# A nanobody against a DUF982 protein

The target is a DUF982 domain-containing protein from the Rhizobium/Agrobacterium group. Its site combines a helical face, where charged and hydrophobic side chains mix, with a short strand and an N-terminal loop.

Target sequence: MHNVIDVEFKMLWTAPVYLATSSRDGCLIQGPEDAIHFLSRRWPCERSSSYTRATEKCVAAVSHKIPVEASRAAFVIACLDAHLMSGSRSS

Starting nanobody: EVQLVESGGGLVQPGGSLTLSCAASGFIFDDNRMAWYRQAPGKKRELVAFILLENITNYMDSVKGRFTISRDNAKNSVYLQMNSLRAEDTAVYYCAASRFFGRLYSWGQGTLVTVSS

Structure prediction before any mutation:
Amino acid sequence: MHNVIDVEFKMLWTAPVYLATSSRDGCLIQGPEDAIHFLSRRWPCERSSSYTRATEKCVAAVSHKIPVEASRAAFVIACLDAHLMSGSRSS
Amino acid sequence: EVQLVESGGGLVQPGGSLTLSCAASGFIFDDNRMAWYRQAPGKKRELVAFILLENITNYMDSVKGRFTISRDNAKNSVYLQMNSLRAEDTAVYYCAASRFFGRLYSWGQGTLVTVSS
């Protein structure tokens, strides 16, 4: 018996970011709020300059100081640098 | 099971102040986004403020500068300091907890705030 509680307000990116992890919950990052939690609590690598930039942009987006999609771009860069995105697009 | 218990509501004059508290149990408090919502009669429930981690906050425009959300992880509690209260702040205030990567929310029963002369 499960009580499903609907998602409350979240700031969302147009396209989520899917991260390849071993977590059974999956890592679908839907916006800068999710990203901040992942960066602060679940980041598995060294905290590089791209990590710092992603954190700053996501906090700024949550605070309505920058466009929400700019935070997505910064988060993707940090995740690519840390090899967290599956299906690398190198060609 | 997740439990959230709001307290601190009551009757207050315009311009007055009130502190709401929410005690949480049954989950790992540090891993949840905590928020205050409110619902005035005949209106949809609306987000008032939320807090990520210990110090990343956001507020609806009409309460910025007047309300402050905070949390105390050692006490599993979240607070809403409400200053310069106005009649339009009259509502039932709900504490909510949500996981960052899921759709699971828990709500308290609410605490009534009435701002009236």
């Amino acid at each position: 018996m499960h009580n499903v509680i609907d998602v409350e307000f979240k700031m969302l990116w147009t396209a989520p970011v899917y991260l390849a992890t071993s977590s059974r919950d999956g890592c679908l990052i839907q916006g800068p709020e999710d990203a901040i939690h992942f960066l602060s609590r679940r980041w598995p690598c060294e905290r590089s300059s791209s990590y710092t930039r992603a954190t700053e942009k996501c906090v700024a987006a949550v605070s309505h100081k920058i466009p929400v999609e700019a935070s997505r771009a910064a988060f993707v860069i940090a995740c690519l640098d840390a090899h967290l995105m599956s299906g690398s697009r190198s060609s | 099971e997740v439990q959230l218990v709001e307290s601190g509501g009551g009757l207050v004059q315009p311009g007055g102040s009130l502190t709401l508290s929410c005690a949480a149990s049954g989950f790992i408090f540090d891993d949840n986004r905590m928020a205050w919502y409110r619902q005035a009669p005949g209106k949809k429930r609306e987000l008032v403020a939320f807090i990520l981690l210990e110090n990343i906050t956001n507020y609806m425009d009409s309460v910025k500068g007047r309300f402050t959300i905070s949390r105390d992880n050692a006490k599993n509690s979240v607070y809403l300091q409400m200053n310069s209260l106005r009649a339009e702040d009259t509502a039932v205030y709900y504490c909510a907890a949500s996981r960052f990567f899921g759709r699971l929310y828990s709500w308290g029963q609410g605490t009534l705030v009435t701002v009236s002369s």

All structures and effects on binding here are computed, not measured. Numbering is sequential along each chain and follows no antibody scheme. Each step makes one or more swaps in the template, the best nanobody so far.

## The helical face and its edges

Q: Step 1 makes D30K+F50I+A96K. What follows?

A: Affinity is expected to stay about level, and the template is kept. In CDR1, Asp30 grazes target Arg41; in CDR2, Phe50 rests on target Glu33; in CDR3, Ala96 has no steady partner. The new side chains cannot be placed reliably, but the ring at 50 seems dispensable in this combination.

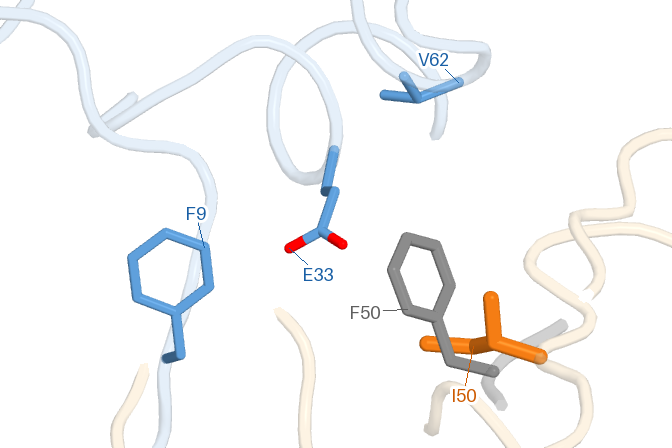
F50I near target Phe9, Glu33 and Val62, with the old side chain gray, the new one orange and target residues blue. Only one of the repeated predictions is pictured each time, with dashes for its possible hydrogen bonds; a bond that most other predictions lack is treated as absent in the text.

Q: How does N32D+L52I+T57R fare in step 2?

A: It is expected to reduce affinity. Leu52 lies against target Glu33 and Val62, Thr57 skims target Ser63, and Asn32 makes no lasting contact. Isoleucine branches closer to the backbone and may fit differently, though the variant's pose is uncertain and no swap is isolated.

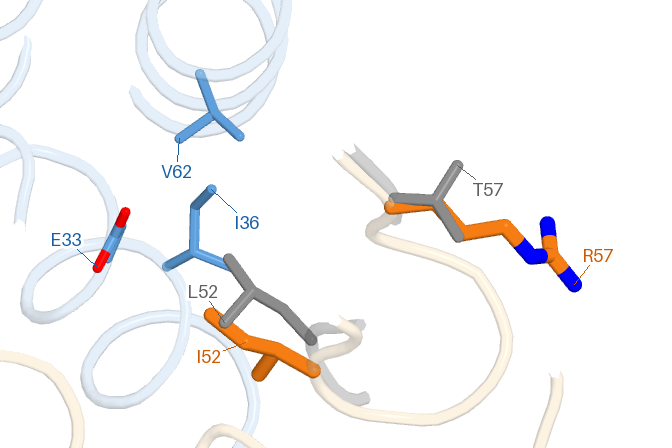
L52I+T57R overlaid on the template's pose, near target Glu33, Ile36 and Val62.

Q: What does I28T+N32D+E54D do in step 3?

A: Reduced affinity is predicted. None of these CDR1 and CDR2 residues steadily touches the target in the template, and the variant has no dependable pose, so contacts do not explain the loss.

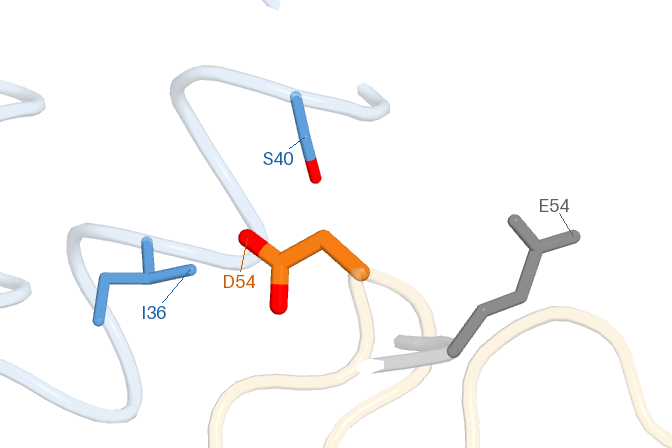
E54D overlaid on the template's pose, near target Ile36 and Ser40.

## CDR3, from target loop to helix

Q: Step 4 trims a CDR3 ring with Y105A. What is the effect?

A: Little change in affinity is expected, so the template stands. Tyr105 only brushes target Ile5, Val7, Phe9 and Lys10. Alanine settles against Ile5 with a hydrogen bond between their backbones, while binder Asp31 gains one to target His37. The tyrosine ring apparently contributes little, or the new contacts compensate.

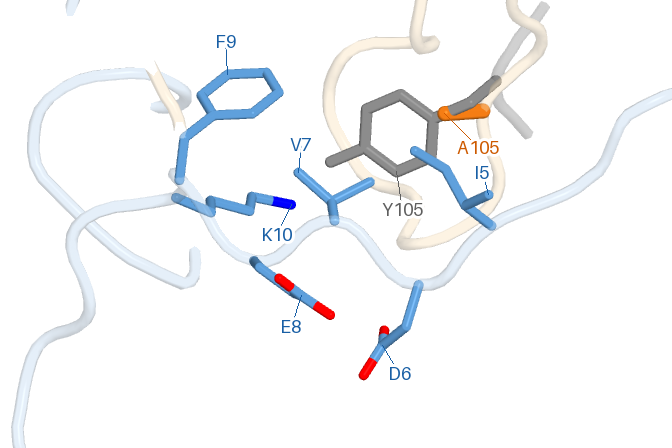
Y105A beside the target loop from Ile5 to Lys10.

Q: And if step 5 enlarges a ring with F101W?

A: The swap is expected to reduce affinity. Phe101 nestles among target Ile29, Asp34, His37, Phe38 and Arg42, between strand and helix. Tryptophan's placement is unresolved, but its double ring may be too bulky for this pocket.

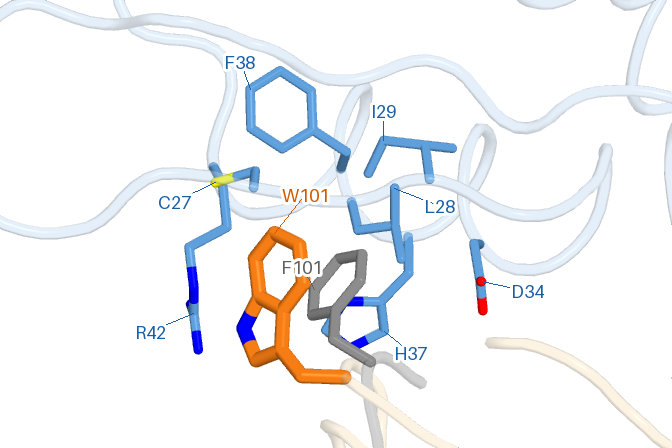
F101W among target Ile29, Asp34, His37, Phe38 and Arg42.

## CDR2 and neighboring loops on the helices

Q: Step 6 combines L52N+I56L+F100Y. How does it compare?

A: Predicted affinity falls. In the template, Leu52 meets target Glu33 and Val62, Ile56 meets target Ile36, and Phe100 covers target Glu33 and His37. Polar asparagine may suit the valine poorly, but with combined swaps and no trustworthy pose, that remains a guess.

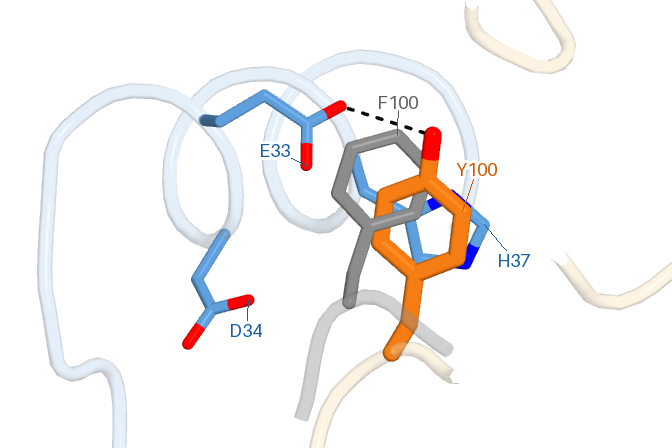
F100Y with target Glu33, Asp34 and His37.

Q: What comes of I56A+R103Y+L104T in step 7?

A: A reduction in affinity is expected. Ile56 leans on target Ile36, whereas Arg103 and Leu104 in CDR3 lack steady partners. Alanine may be too short to keep that hydrophobic contact, or the CDR3 swaps may reshape their loop; the model leaves the geometry open.

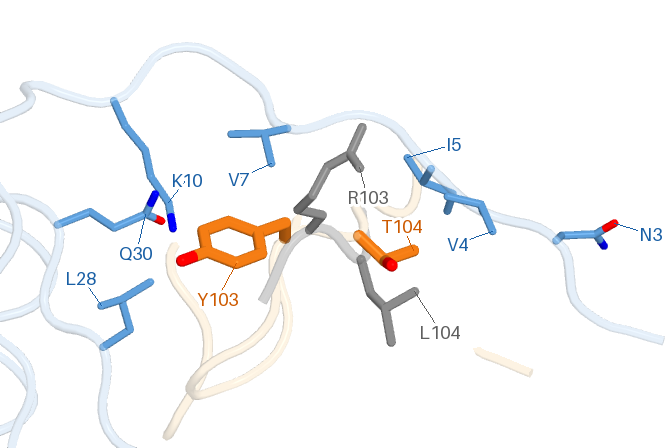
R103Y+L104T overlaid on the template's pose, near target Val4, Ile5, Lys10, Leu28 and Gln30.

Q: Step 8 introduces L53G+N58D+R103P. What happens?

A: Together they are expected to reduce affinity. Leu53 contacts target Ile36, Ser40 and Arg41, and Asn58 hydrogen-bonds to target His64 and the Val62 backbone. No reliable pose emerges, and each swap could cost something: glycine removes packing, aspartate lacks asparagine's donor group, and proline constrains CDR3.

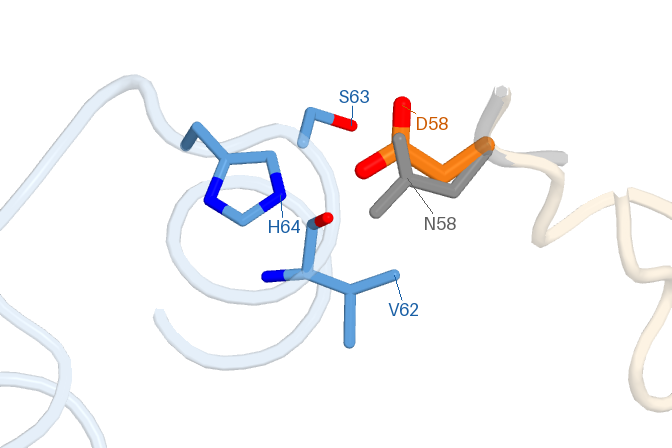
N58D overlaid on the template's pose, near target Val62, Ser63 and His64.

Q: Where does D31N+L53W+F100S lead in step 9?

A: It leads to lower predicted affinity. Asp31 only grazes target His37 and Arg41, while Leu53 and Phe100 sit against that same helix. Added bulk at 53 or the missing ring at 100 could be responsible, although the new contacts cannot be read with confidence.

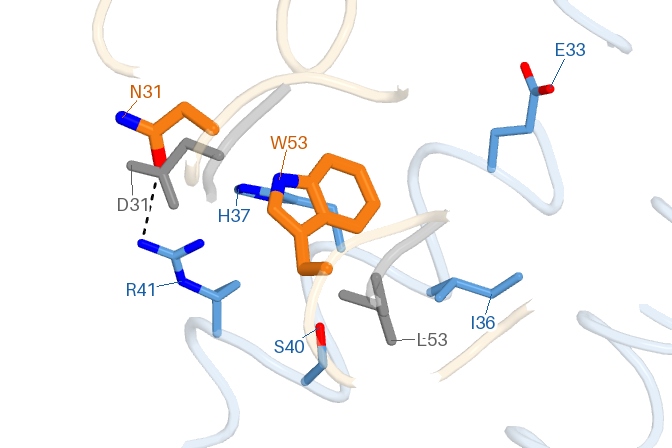
L53W+D31N with target Ile36, His37, Ser40 and Arg41.

Q: Step 10 makes L53G alone. What does it show?

A: This single swap is expected to reduce affinity. The pose is uncertain, but glycine has no side chain to lay against target Ile36, Ser40 and Arg41, and it may loosen CDR2. That could account for some of the loss in step 8.

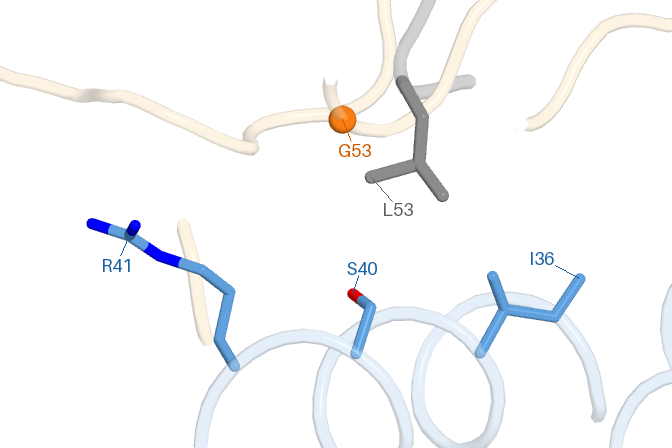
L53G facing target Ile36, Ser40 and Arg41.

## Around target Phe9 and Lys10

Q: How does the template respond to Y105H in step 11?

A: The swap is expected to enhance affinity greatly, and this variant becomes the template. Where tyrosine only skimmed the target loop, His105 packs against target Phe9. Binder Asp30 gains a salt bridge to target Arg41, and binder Arg33 and Ser98 reach target Lys10. Meanwhile Ile56 leaves target Ile36, and Asn58 loses its bond to target His64.

Since alanine made little difference, shrinking the side chain seems insufficient. A compact polar ring may let the whole nanobody seat better.

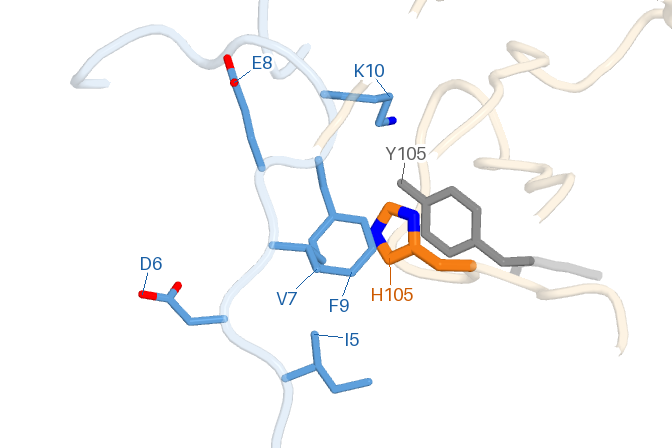
Y105H beside target Ile5, Val7, Phe9 and Lys10.

Q: Step 12 applies R33W+F50L+L53I. What results?

A: Sharply reduced affinity is expected. Binder Arg33 forms a salt bridge with target Glu33 and touches target Lys10, while Phe50 and Leu53 lie along the helices. Tryptophan cannot keep the charge pair, a plausible cause, though the variant is not reliably placed and the other swaps may contribute.

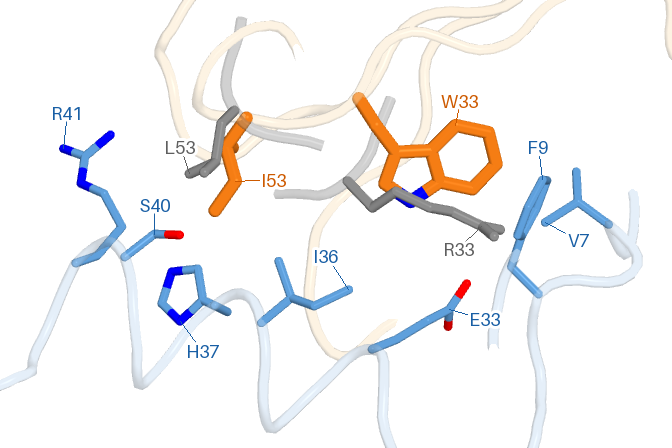
L53I+R33W with target Phe9, Glu33, Ile36, Ser40 and Arg41.

Q: What about R33N+E54Q+H105L in step 13?

A: The set is expected to reduce affinity severely. In this template Arg33 pairs with target Glu33, Glu54 pairs with target Arg41, and His105 rests on target Phe9. The swaps remove both charges and the ring. Any of these losses could matter, and no firm pose helps separate them.

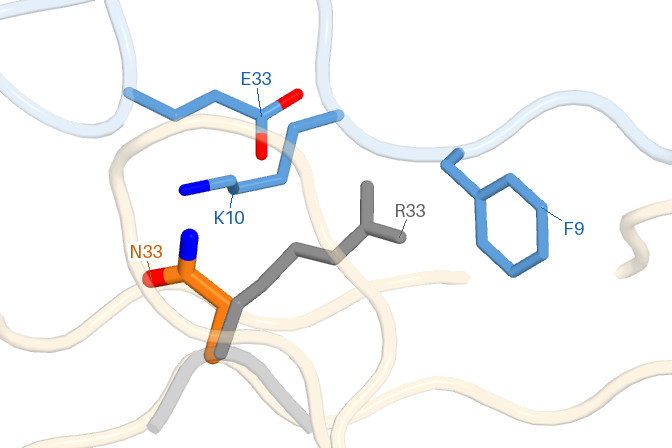
R33N overlaid on the template's pose, near target Phe9, Lys10 and Glu33.

## The pocket between strand and helix

Q: Step 14 brings N32Y+T57S+F101Y. How does it do?

A: Enhanced affinity is expected, and all three swaps enter the template. Tyr101 keeps phenylalanine's pocket contacts and its backbone hydrogen bond to target Asp34. It also reaches target Cys27 and hydrogen-bonds to target His37 and the Phe38 backbone. Elsewhere, Phe50 loses target Glu33, and Leu53 loses target Ile36 and Ser40.

Binder positions 32 and 57 make no steady contact before or after. The added hydroxyl at 101 is therefore an appealing explanation, but it is not tested alone.

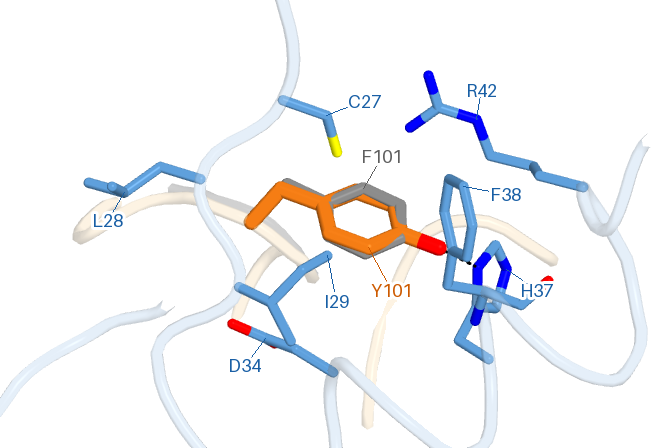
F101Y among target Cys27, Ile29, Asp34, His37, Phe38 and Arg42.

Q: What does L52I+Y101F+H105Y give in step 15?

A: It gives a large expected reduction in affinity. Phe101 stays in the pocket but lacks the hydrogen bonds to target His37 and Phe38. Ile52 trades target Val62 for Ile36, and Tyr105 still touches target Phe9, while binder Leu47 and Phe50 pick up target Glu8 and Val62, respectively. Undoing two adopted swaps probably matters, although L52I may share the blame.

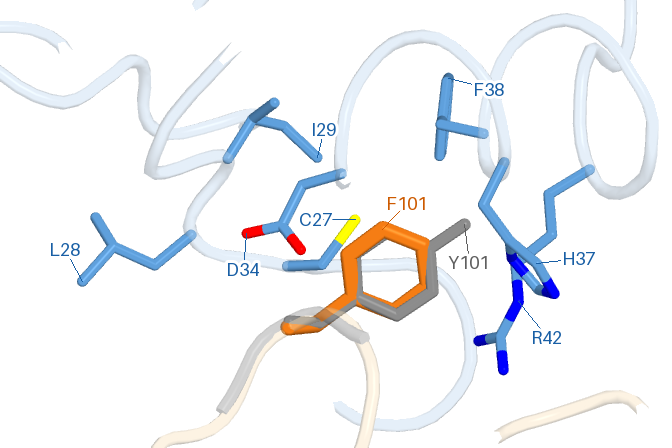
Y101F with target Cys27, Ile29, Asp34, His37 and Phe38.

Q: Step 16 makes Y101N by itself. What changes?

A: Predicted affinity drops steeply. Of the pocket residues, asparagine holds only target Asp34, and the pose shifts. Binder Ser98 and Arg99 lose their contacts with target Lys10, and Gly102 loses its backbone bond to target Gln30. Fresh packing on target Ile36 and Val4 does not compensate. The ring appears to anchor CDR3 in a way a small polar group cannot.

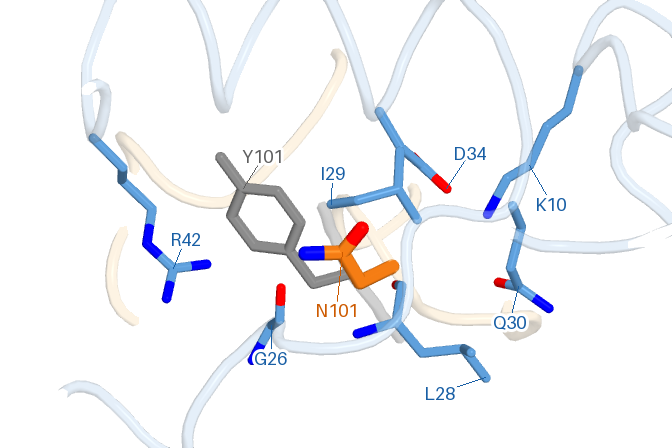
Y101N with target Lys10, Ile29, Gln30, Asp34 and Arg42.

## CDR2 between target Arg41 and Val62

Q: How does L52R+E54W+F100S perform in step 17?

A: These swaps are expected to reduce affinity greatly. They put a long cation where Leu52 meets target Glu33 and Val62, remove the acid paired with target Arg41, and strip the ring lying on target Glu33 and His37. Each is a plausible cost, but the resulting arrangement is unclear.

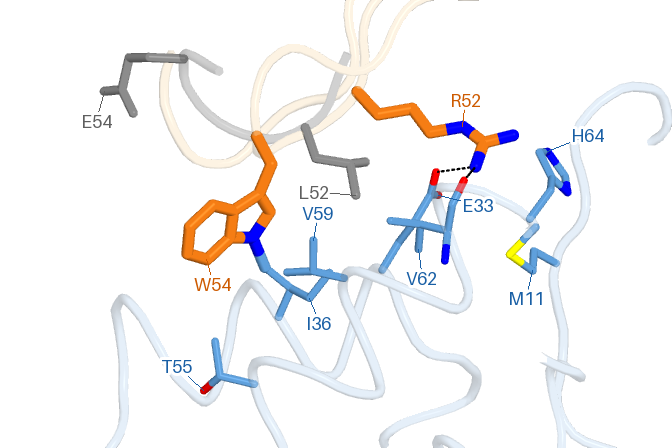
L52R+E54W overlaid on the template's pose, near target Glu33, Ile36, Val59 and Val62.

Q: Step 18 makes L53W+E54V+N58Y. What is the outcome?

A: Much lower affinity is predicted. Trp53 extends leucine's contact with target Arg41 to His37 and Ser40, and binder Asp30 and Ile56 gain packing. However, Val54 loses the salt bridge to target Arg41, and Tyr58 rests on target His64 in place of asparagine's bond to the Val62 backbone. Extra packing seems a poor exchange for these polar links.

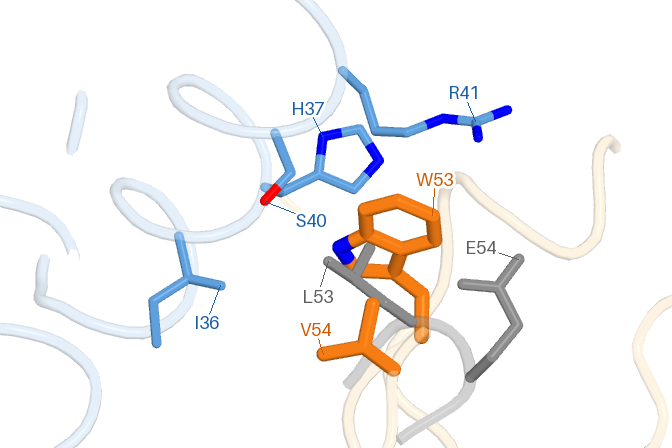
L53W+E54V facing target Ile36, His37, Ser40 and Arg41.

## The whole interface

The best design comes from step 14 and carries N32Y+T57S+F101Y+Y105H. These swaps are expected to enhance affinity greatly over the start, and the interface is modelled with moderate confidence.

Final nanobody: EVQLVESGGGLVQPGGSLTLSCAASGFIFDDYRMAWYRQAPGKKRELVAFILLENISNYMDSVKGRFTISRDNAKNSVYLQMNSLRAEDTAVYYCAASRFYGRLHSWGQGTLVTVSS

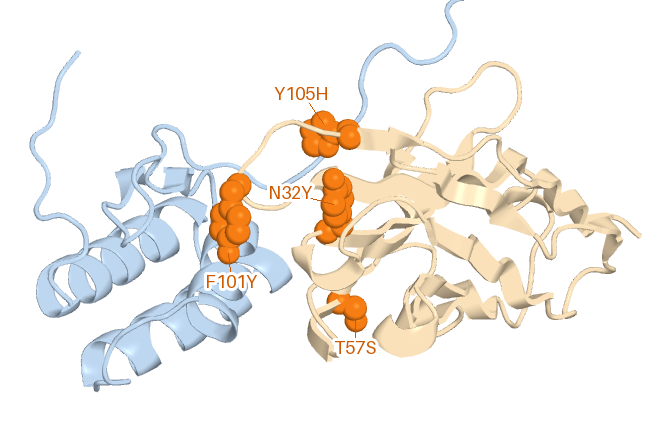
The final complex, with the target pale blue, the binder pale orange and the side chains changed by N32Y+T57S+F101Y+Y105H as orange spheres.

The predictions favor a single aromatic ring at binder position 101, with tyrosine able both to fill the pocket and to hydrogen-bond to target His37 and Phe38. At 105 they favor histidine against target Phe9, and at 53 leucine over glycine. Single swaps show that all three positions matter in the model.

With less direct support, they favor keeping complementary charges: Arg33 opposite target Glu33, and Asp30 and Glu54 around target Arg41. The same goes for the hydrophobic Leu52 and Phe100 on the helices, and for Asn58 at the backbone of target Val62. In the framework, Tyr37, Lys44 and Trp107 meet the target's N-terminal loop but remain untested.

The predictions argue against tryptophan or asparagine at 101, glycine at 53, and combinations that give up salt bridges or hydrogen bonds for hydrophobic bulk.